Q: What is the target, and where does the binder sit?

A: It is a bacterial protein of the DUF2190 family. The binder, a nanobody, covers a patch of strands and neighbouring loops. All structures and changes in binding described here are computed, not measured.

Q: These are the starting sequences.

Target: MSYQPGDRFTEVAGADLSTKRYHIVKLNTDGQVVLASAATDAIIGVLDNEPKQGEVAEVVTANGQGTFRVKAANATIAKDAFITTDANGKAVATTTTGNRVIGRAVRAFAANEIGEYIKANEKY

Nanobody, numbered sequentially: QVQLVESGGSLVQPGGSLRLSCAASGRTSSLKSMGWFRQAPGKEREFVAAILLIIGVPNYADSAKGRFTLSRDNTKNTVYLQMNSLKPDDTAVYYCAAFLRHILEPPWEDVDYWGQGTQVTVSS

Modelled complex:
Amino acid sequence: MSYQPGDRFTEVAGADLSTKRYHIVKLNTDGQVVLASAATDAIIGVLDNEPKQGEVAEVVTANGQGTFRVKAANATIAKDAFITTDANGKAVATTTTGNRVIGRAVRAFAANEIGEYIKANEKY
Amino acid sequence: QVQLVESGGSLVQPGGSLRLSCAASGRTSSLKSMGWFRQAPGKEREFVAAILLIIGVPNYADSAKGRFTLSRDNTKNTVYLQMNSLKPDDTAVYYCAAFLRHILEPPWEDVDYWGQGTQVTVSS
């Protein structure tokens, strides 16, 4: 596992996320980590641990560089597709302008698979 | 303590663009989020946009989505609000805000530091 500055973000889990490793997350209005639920949410990244509410969530950030893992929703994702969230924090492909993305599929994902994505090359 | 200094407010025609800047000085290492609020005459101060300083993830009020872009330059302790497609309803004093917590959707009552404001006027 390779880390660079800005690869990780930590904050308190605002819900029980103990079964949600590799799901896509955002911050709630109290600044705590919760599942993302819409493609237009201010997605911060992908959960990489199993916190209960009040425990520290570790988030692979949406920006930066590298390849990481995310849980696919109940649909396949083609290689190179841009990835956003469904209503349950799971990865789905998107071509819609204005949707927030975490990156692009490195290889095709089977439905419900934990697959690999490469982060978008963004300046932040 | 932290001081925030805004600049870039001006009179523009509808459809025009402006770029606002907010430079932070003092104990800036304690800041986690920065953003912009605005206040039109006779209205309460309202949220416009905020950004997480460490990872550069922004969030926008519905009135700003698609037209405004918030970015940061941590080397200058400065955030920028690029405002495009300006409308008369965007006329307001724009206030820089800073937070000691990772916050993207704060009410104005939760802001830790305010700037003095910069006037934006959109009229033909």

What touches what?

A: In the binder's CDR2, Leu52, Ile54 and Ile55 gather around target Phe9. In CDR3, His102 also touches Phe9 and hydrogen-bonds to target Glu11. This design is the first template, the best so far against which each candidate is compared.

Q: Is Ile55His+Glu105Ser predicted to be the better binder?

A: No, predicted far worse. Ile55 lies against target Phe9 and Thr61, with a backbone hydrogen bond to Asn63, while Glu105 only grazes Thr29. The candidate has no reliable placement. Polar histidine may suit that hydrophobic contact poorly, but the substitutions are not separated.

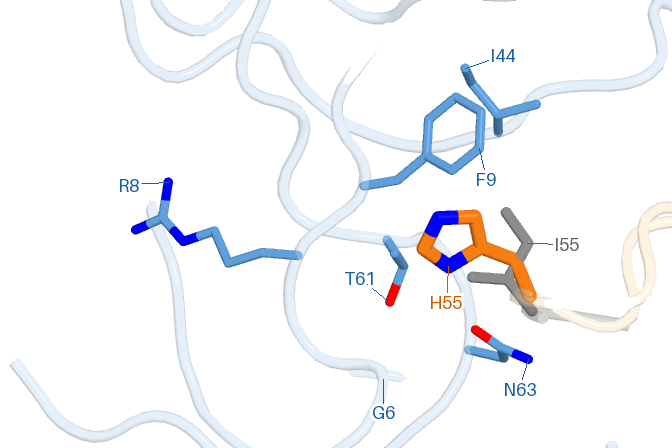
Ile55His, laid onto the template's pose near target Phe9, Thr61 and Asn63, with the old side chain gray, the new orange and target residues blue. Throughout, dashed lines are the polar contacts of just the one model drawn; a bond that most other predictions lack is treated as absent in the text.

Q: Can I order Leu104Val without losing binding?

A: No, predicted binding drops. CDR3's Leu104 brushes target Leu27 and Ala42, and the shorter valine reaches only Leu27. CDR2 gains contacts with Ile44 and Ala42, but these apparently do not compensate.

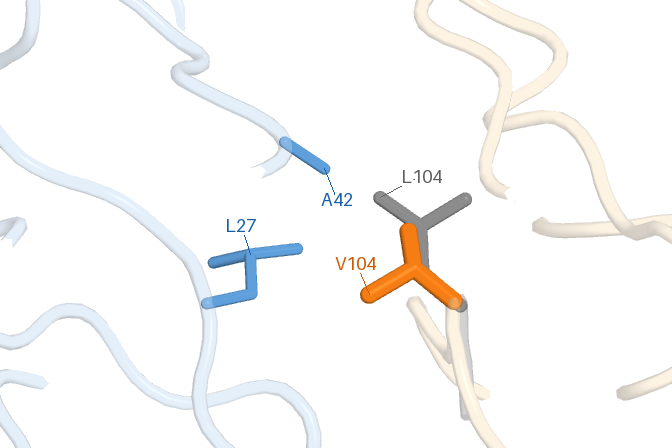
Leu104Val beside target Leu27 and Ala42.

Q: Does Ile55Gln+Arg101Tyr hold the target more firmly than the template?

A: No, far less firmly in the model, with no trustworthy pose. Ile55 again gives way to a polar residue, and CDR3's Arg101, lightly touching target Asp30, loses its charge. Either could be responsible.

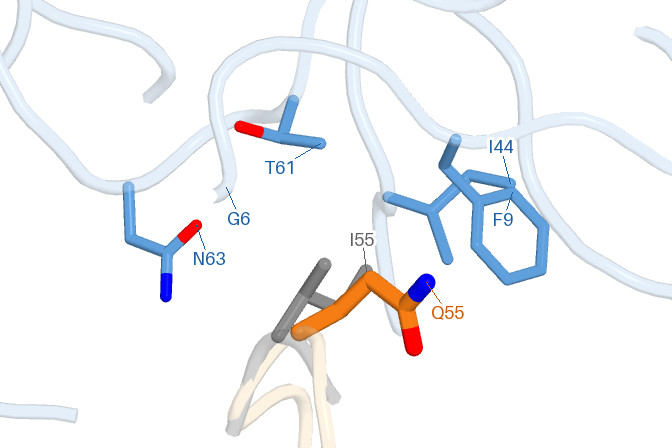
Ile55Gln, laid onto the template's pose near target Phe9, Thr61 and Asn63.

Q: Val57Leu: keep or toss?

A: Keep; predicted binding improves greatly, making this the template. CDR2's Val57 only skims target Ile43, Ile44 and Arg100, whereas leucine settles against Ile44, Ala62 and Asn63. Its extra length probably fills that space better.

The pose also shifts. Binder Asn59 replaces the Pro58 backbone as hydrogen-bond partner to target Arg100, binder Lys65 meets target Tyr124, and binder Glu105 approaches the similarly charged target Asp41.

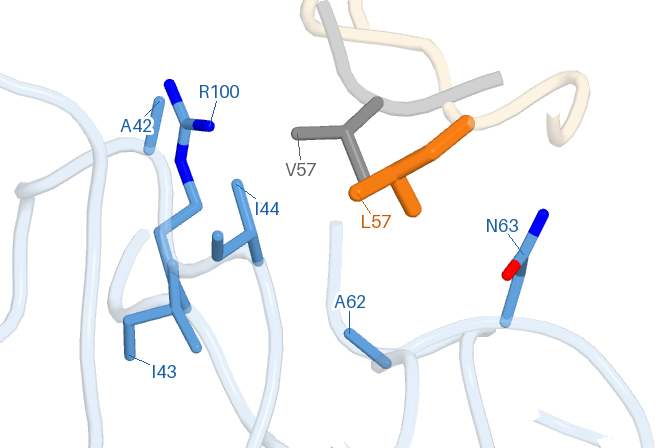
Val57Leu among target Ile44, Ala62, Asn63 and Arg100.

Q: Tell me whether the Pro58Ala candidate is a stronger or weaker binder than the template.

A: Neither; predicted binding is about equal, so the template stays. Pro58 now has no lasting target contact. Alanine adds a backbone hydrogen bond to target Tyr124, without evident benefit.

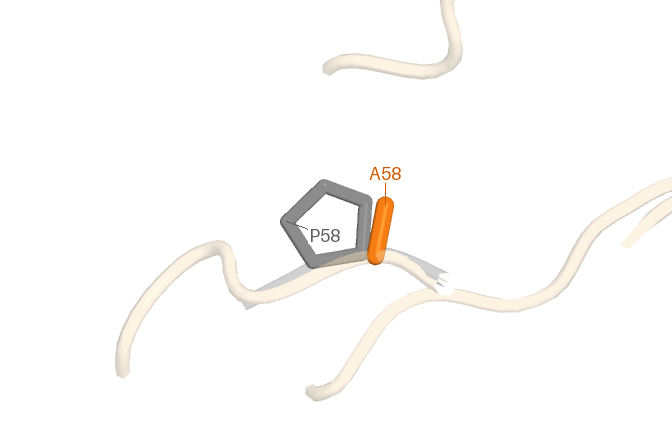
Pro58Ala, with no target residue close enough to draw.

Q: My colleague thinks Leu52Tyr+Leu57Tyr binds more poorly than the template. Is that true?

A: Yes, the prediction is far poorer, and the binder finds no dependable position. Leu52 rests on target Phe9 and Leu27, and Leu57 on Ile44, Ala62 and Asn63. Tyrosine's bulky ring may crowd either spot.

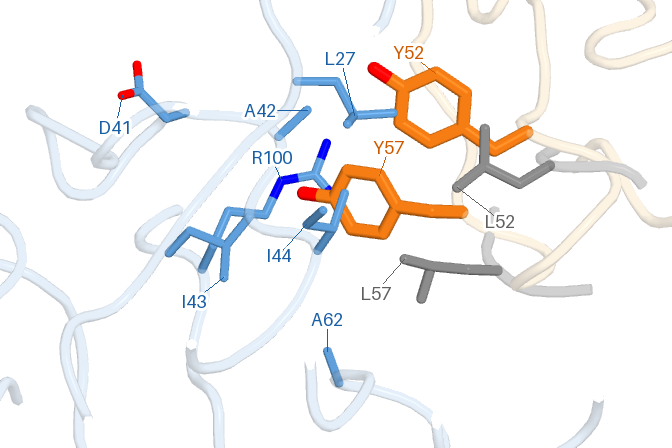
Leu52Tyr+Leu57Tyr near target Leu27, Ile44 and Ala62.

Q: Is Leu57Val+Leu104Tyr predicted to bind better?

A: No, predicted far worse, with no reliable pose. Restoring valine undoes the earlier gain, which plausibly explains part of the loss. Tyrosine may also be too large where Leu104 grazes target Ala42 and Ile44.

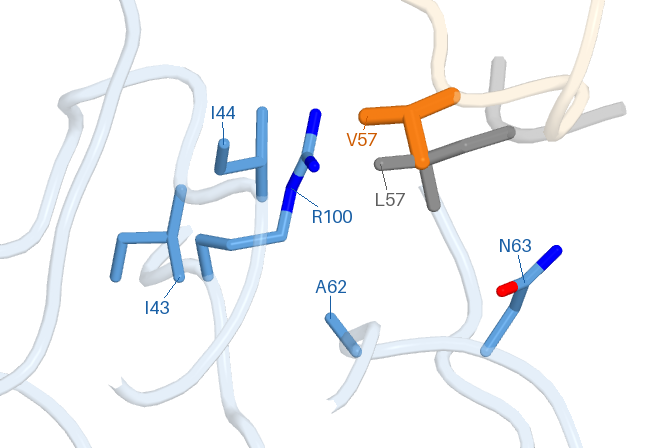
Leu57Val near target Ile44, Ala62 and Asn63.

Q: Can I order Leu57Pro+Asn59Tyr and keep binding?

A: No, binding is expected to fall sharply, and the placement is uncertain. Proline lacks leucine's reach toward target Ile44 and constrains the backbone. Tyrosine replaces an asparagine that touches target Ala42 and hydrogen-bonds to Arg100. Both could contribute.

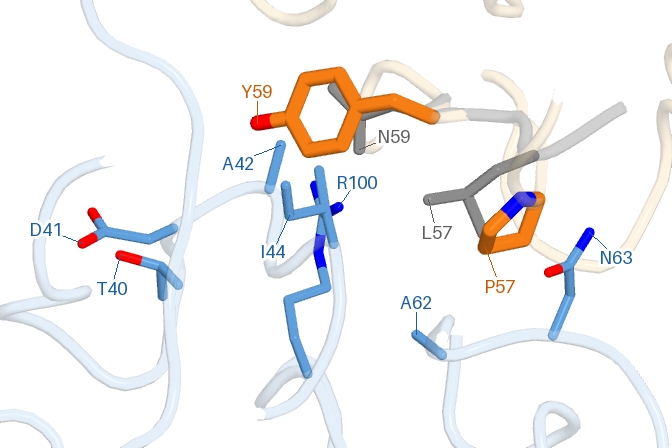
Leu57Pro+Asn59Tyr, laid onto the template's pose near target Ala42, Ile44 and Arg100.

Q: Does Leu52Phe+Ile103Glu grip the target more firmly?

A: No, far less firmly by prediction, again without a credible pose. An aromatic ring may not fit where Leu52 meets target Phe9 and Leu27. Ile103 skims target Thr29, so glutamate could also bring negative charge near Asp30.

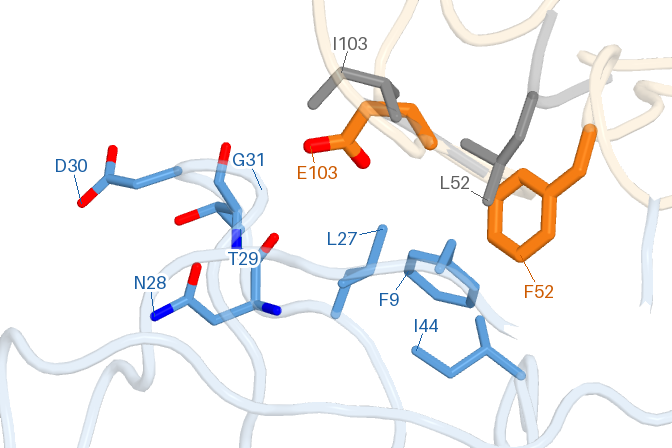
Leu52Phe+Ile103Glu near target Phe9, Leu27, Thr29 and Asp30.

Q: Ile55His+Arg101Gln: keep or toss?

A: Toss; modelled binding worsens greatly, and no pose is convincing. Besides replacing Ile55 at target Phe9 and Thr61, it removes Arg101, which in this template hydrogen-bonds to the target's Thr29 backbone and lies against Asp30. The blame cannot be divided.

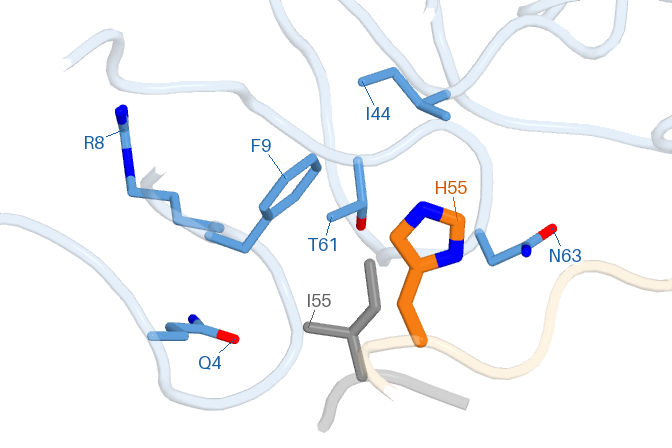
Ile55His near target Phe9, Thr61 and Asn63.

Q: Tell me how binding with Asn59Arg compares with the template.

A: Far worse, the model says. Arginine still touches target Ala42 but loses the hydrogen bond to Arg100, which returns to the binder's Pro58 backbone. Placing a positive side chain near another arginine is probably unfavourable too.

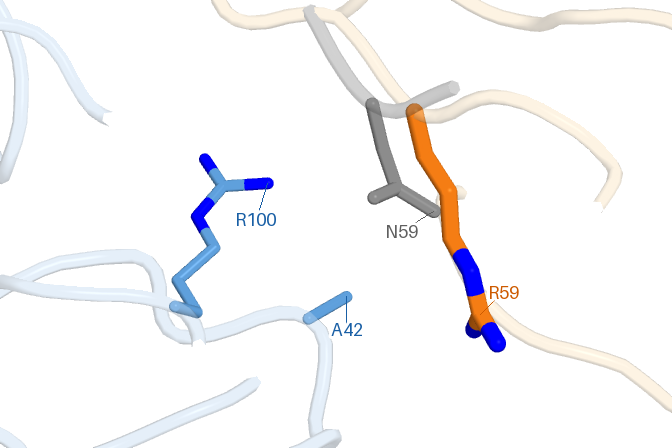
Asn59Arg beside target Ala42 and Arg100.

Q: My colleague expects His102Ser+Ile103Leu to bind more poorly. Do you agree?

A: No, it is predicted to bind more strongly and becomes the template. In the outgoing template, His102 touches target Phe9 and Leu27. Serine keeps Leu27 and hydrogen-bonds to Glu11, while Leu103 sits more fully against Thr29 than isoleucine does.

Lys32 in the binder's CDR1 also gains a salt bridge with Glu11, perhaps because serine leaves room. Neither substitution can take the credit alone.

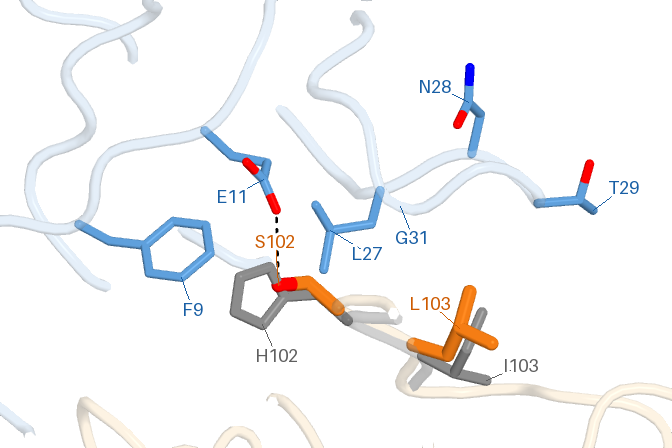
His102Ser+Ile103Leu near target Phe9, Glu11, Leu27 and Thr29.

Q: Is Pro107Thr+Glu109Lys predicted to be the better binder?

A: Yes, predicted better, and it is the new template. Neither CDR3 position touches the target consistently, before or after, so contacts do not explain the gain. Loop shape or overall charge might.

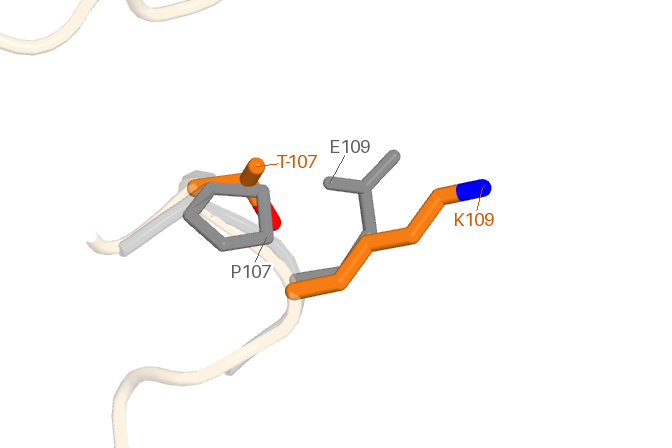
Pro107Thr+Glu109Lys, with no target residue close enough to draw.

Q: Can I order Arg101Asp without risking binding?

A: No, expect a large drop. Arginine's contacts with the target's Thr29 backbone and Asp30 vanish, and aspartate makes no stable replacements. The pose shifts, and binder Leu103 leaves Thr29. The shorter, negative side chain probably cannot reach that loop and may be repelled by Asp30.

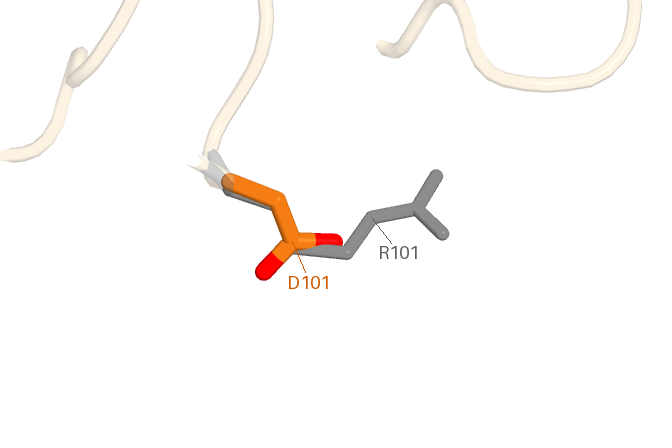
Arg101Asp, with the old binder laid onto the new pose and no target residue close enough to draw.

Q: Does Ile54Val+Ile55Asn bind more firmly than the template?

A: No, less firmly in the prediction. Val54 keeps isoleucine's contact with target Phe9. Asn55 retains the backbone hydrogen bond to Asn63 but loses Phe9 and Thr61. That lost packing is the likelier cause, though it is not isolated.

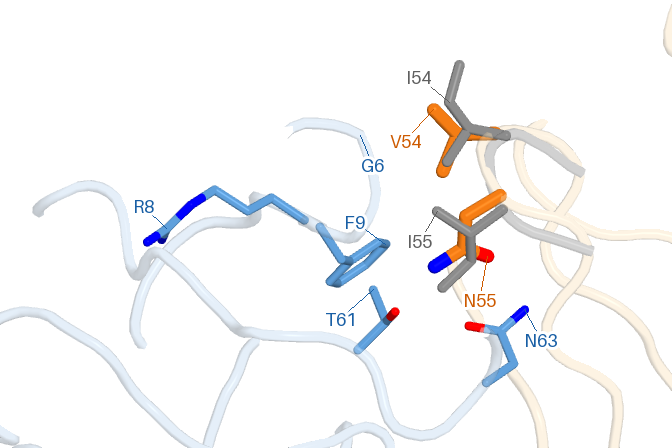
Ile54Val+Ile55Asn near target Phe9, Thr61 and Asn63.

Q: Which design is best overall?

A: The one carrying Val57Leu+His102Ser+Ile103Leu+Pro107Thr+Glu109Lys. It is predicted to bind far better than the start, with a confidently modelled interface.

Its sequence: QVQLVESGGSLVQPGGSLRLSCAASGRTSSLKSMGWFRQAPGKEREFVAAILLIIGLPNYADSAKGRFTLSRDNTKNTVYLQMNSLKPDDTAVYYCAAFLRSLLEPTWKDVDYWGQGTQVTVSS

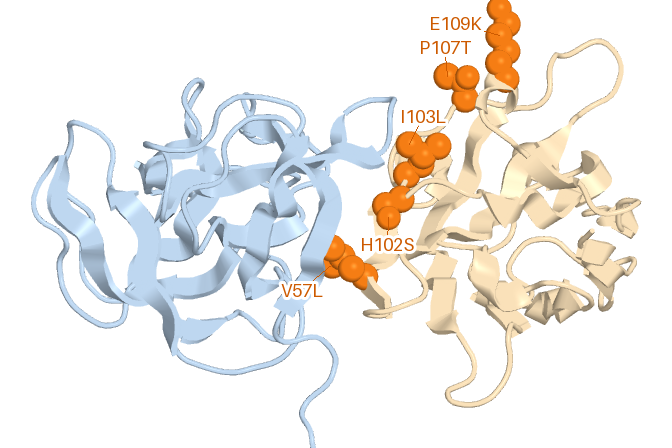
The final complex, with the target pale blue, the binder pale orange and side chains that differ from the start as orange spheres.

Q: What does this target want from a binder?

A: The predictions favor aliphatic side chains in CDR2: Leu52, Ile54 and Ile55 around target Phe9, and Leu57 reaching target Ile44, Ala62 and Asn63. Leucine at 57 is the clearest single gain.

Around that core, they favor matched polar partners: binder Asn59 for target Arg100, Arg101 for the Thr29 and Asp30 loop, and Ser102 with Lys32 for Glu11. Leucine suits binder position 104 and, paired with Ser102, position 103. Thr107 with Lys109 helps for unclear reasons.

They argue against arginine at binder position 59, aspartate at 101 and valine at 104. Polar residues at 55 and aromatic rings at 52 or 57 also fare badly, though only ever seen alongside other substitutions.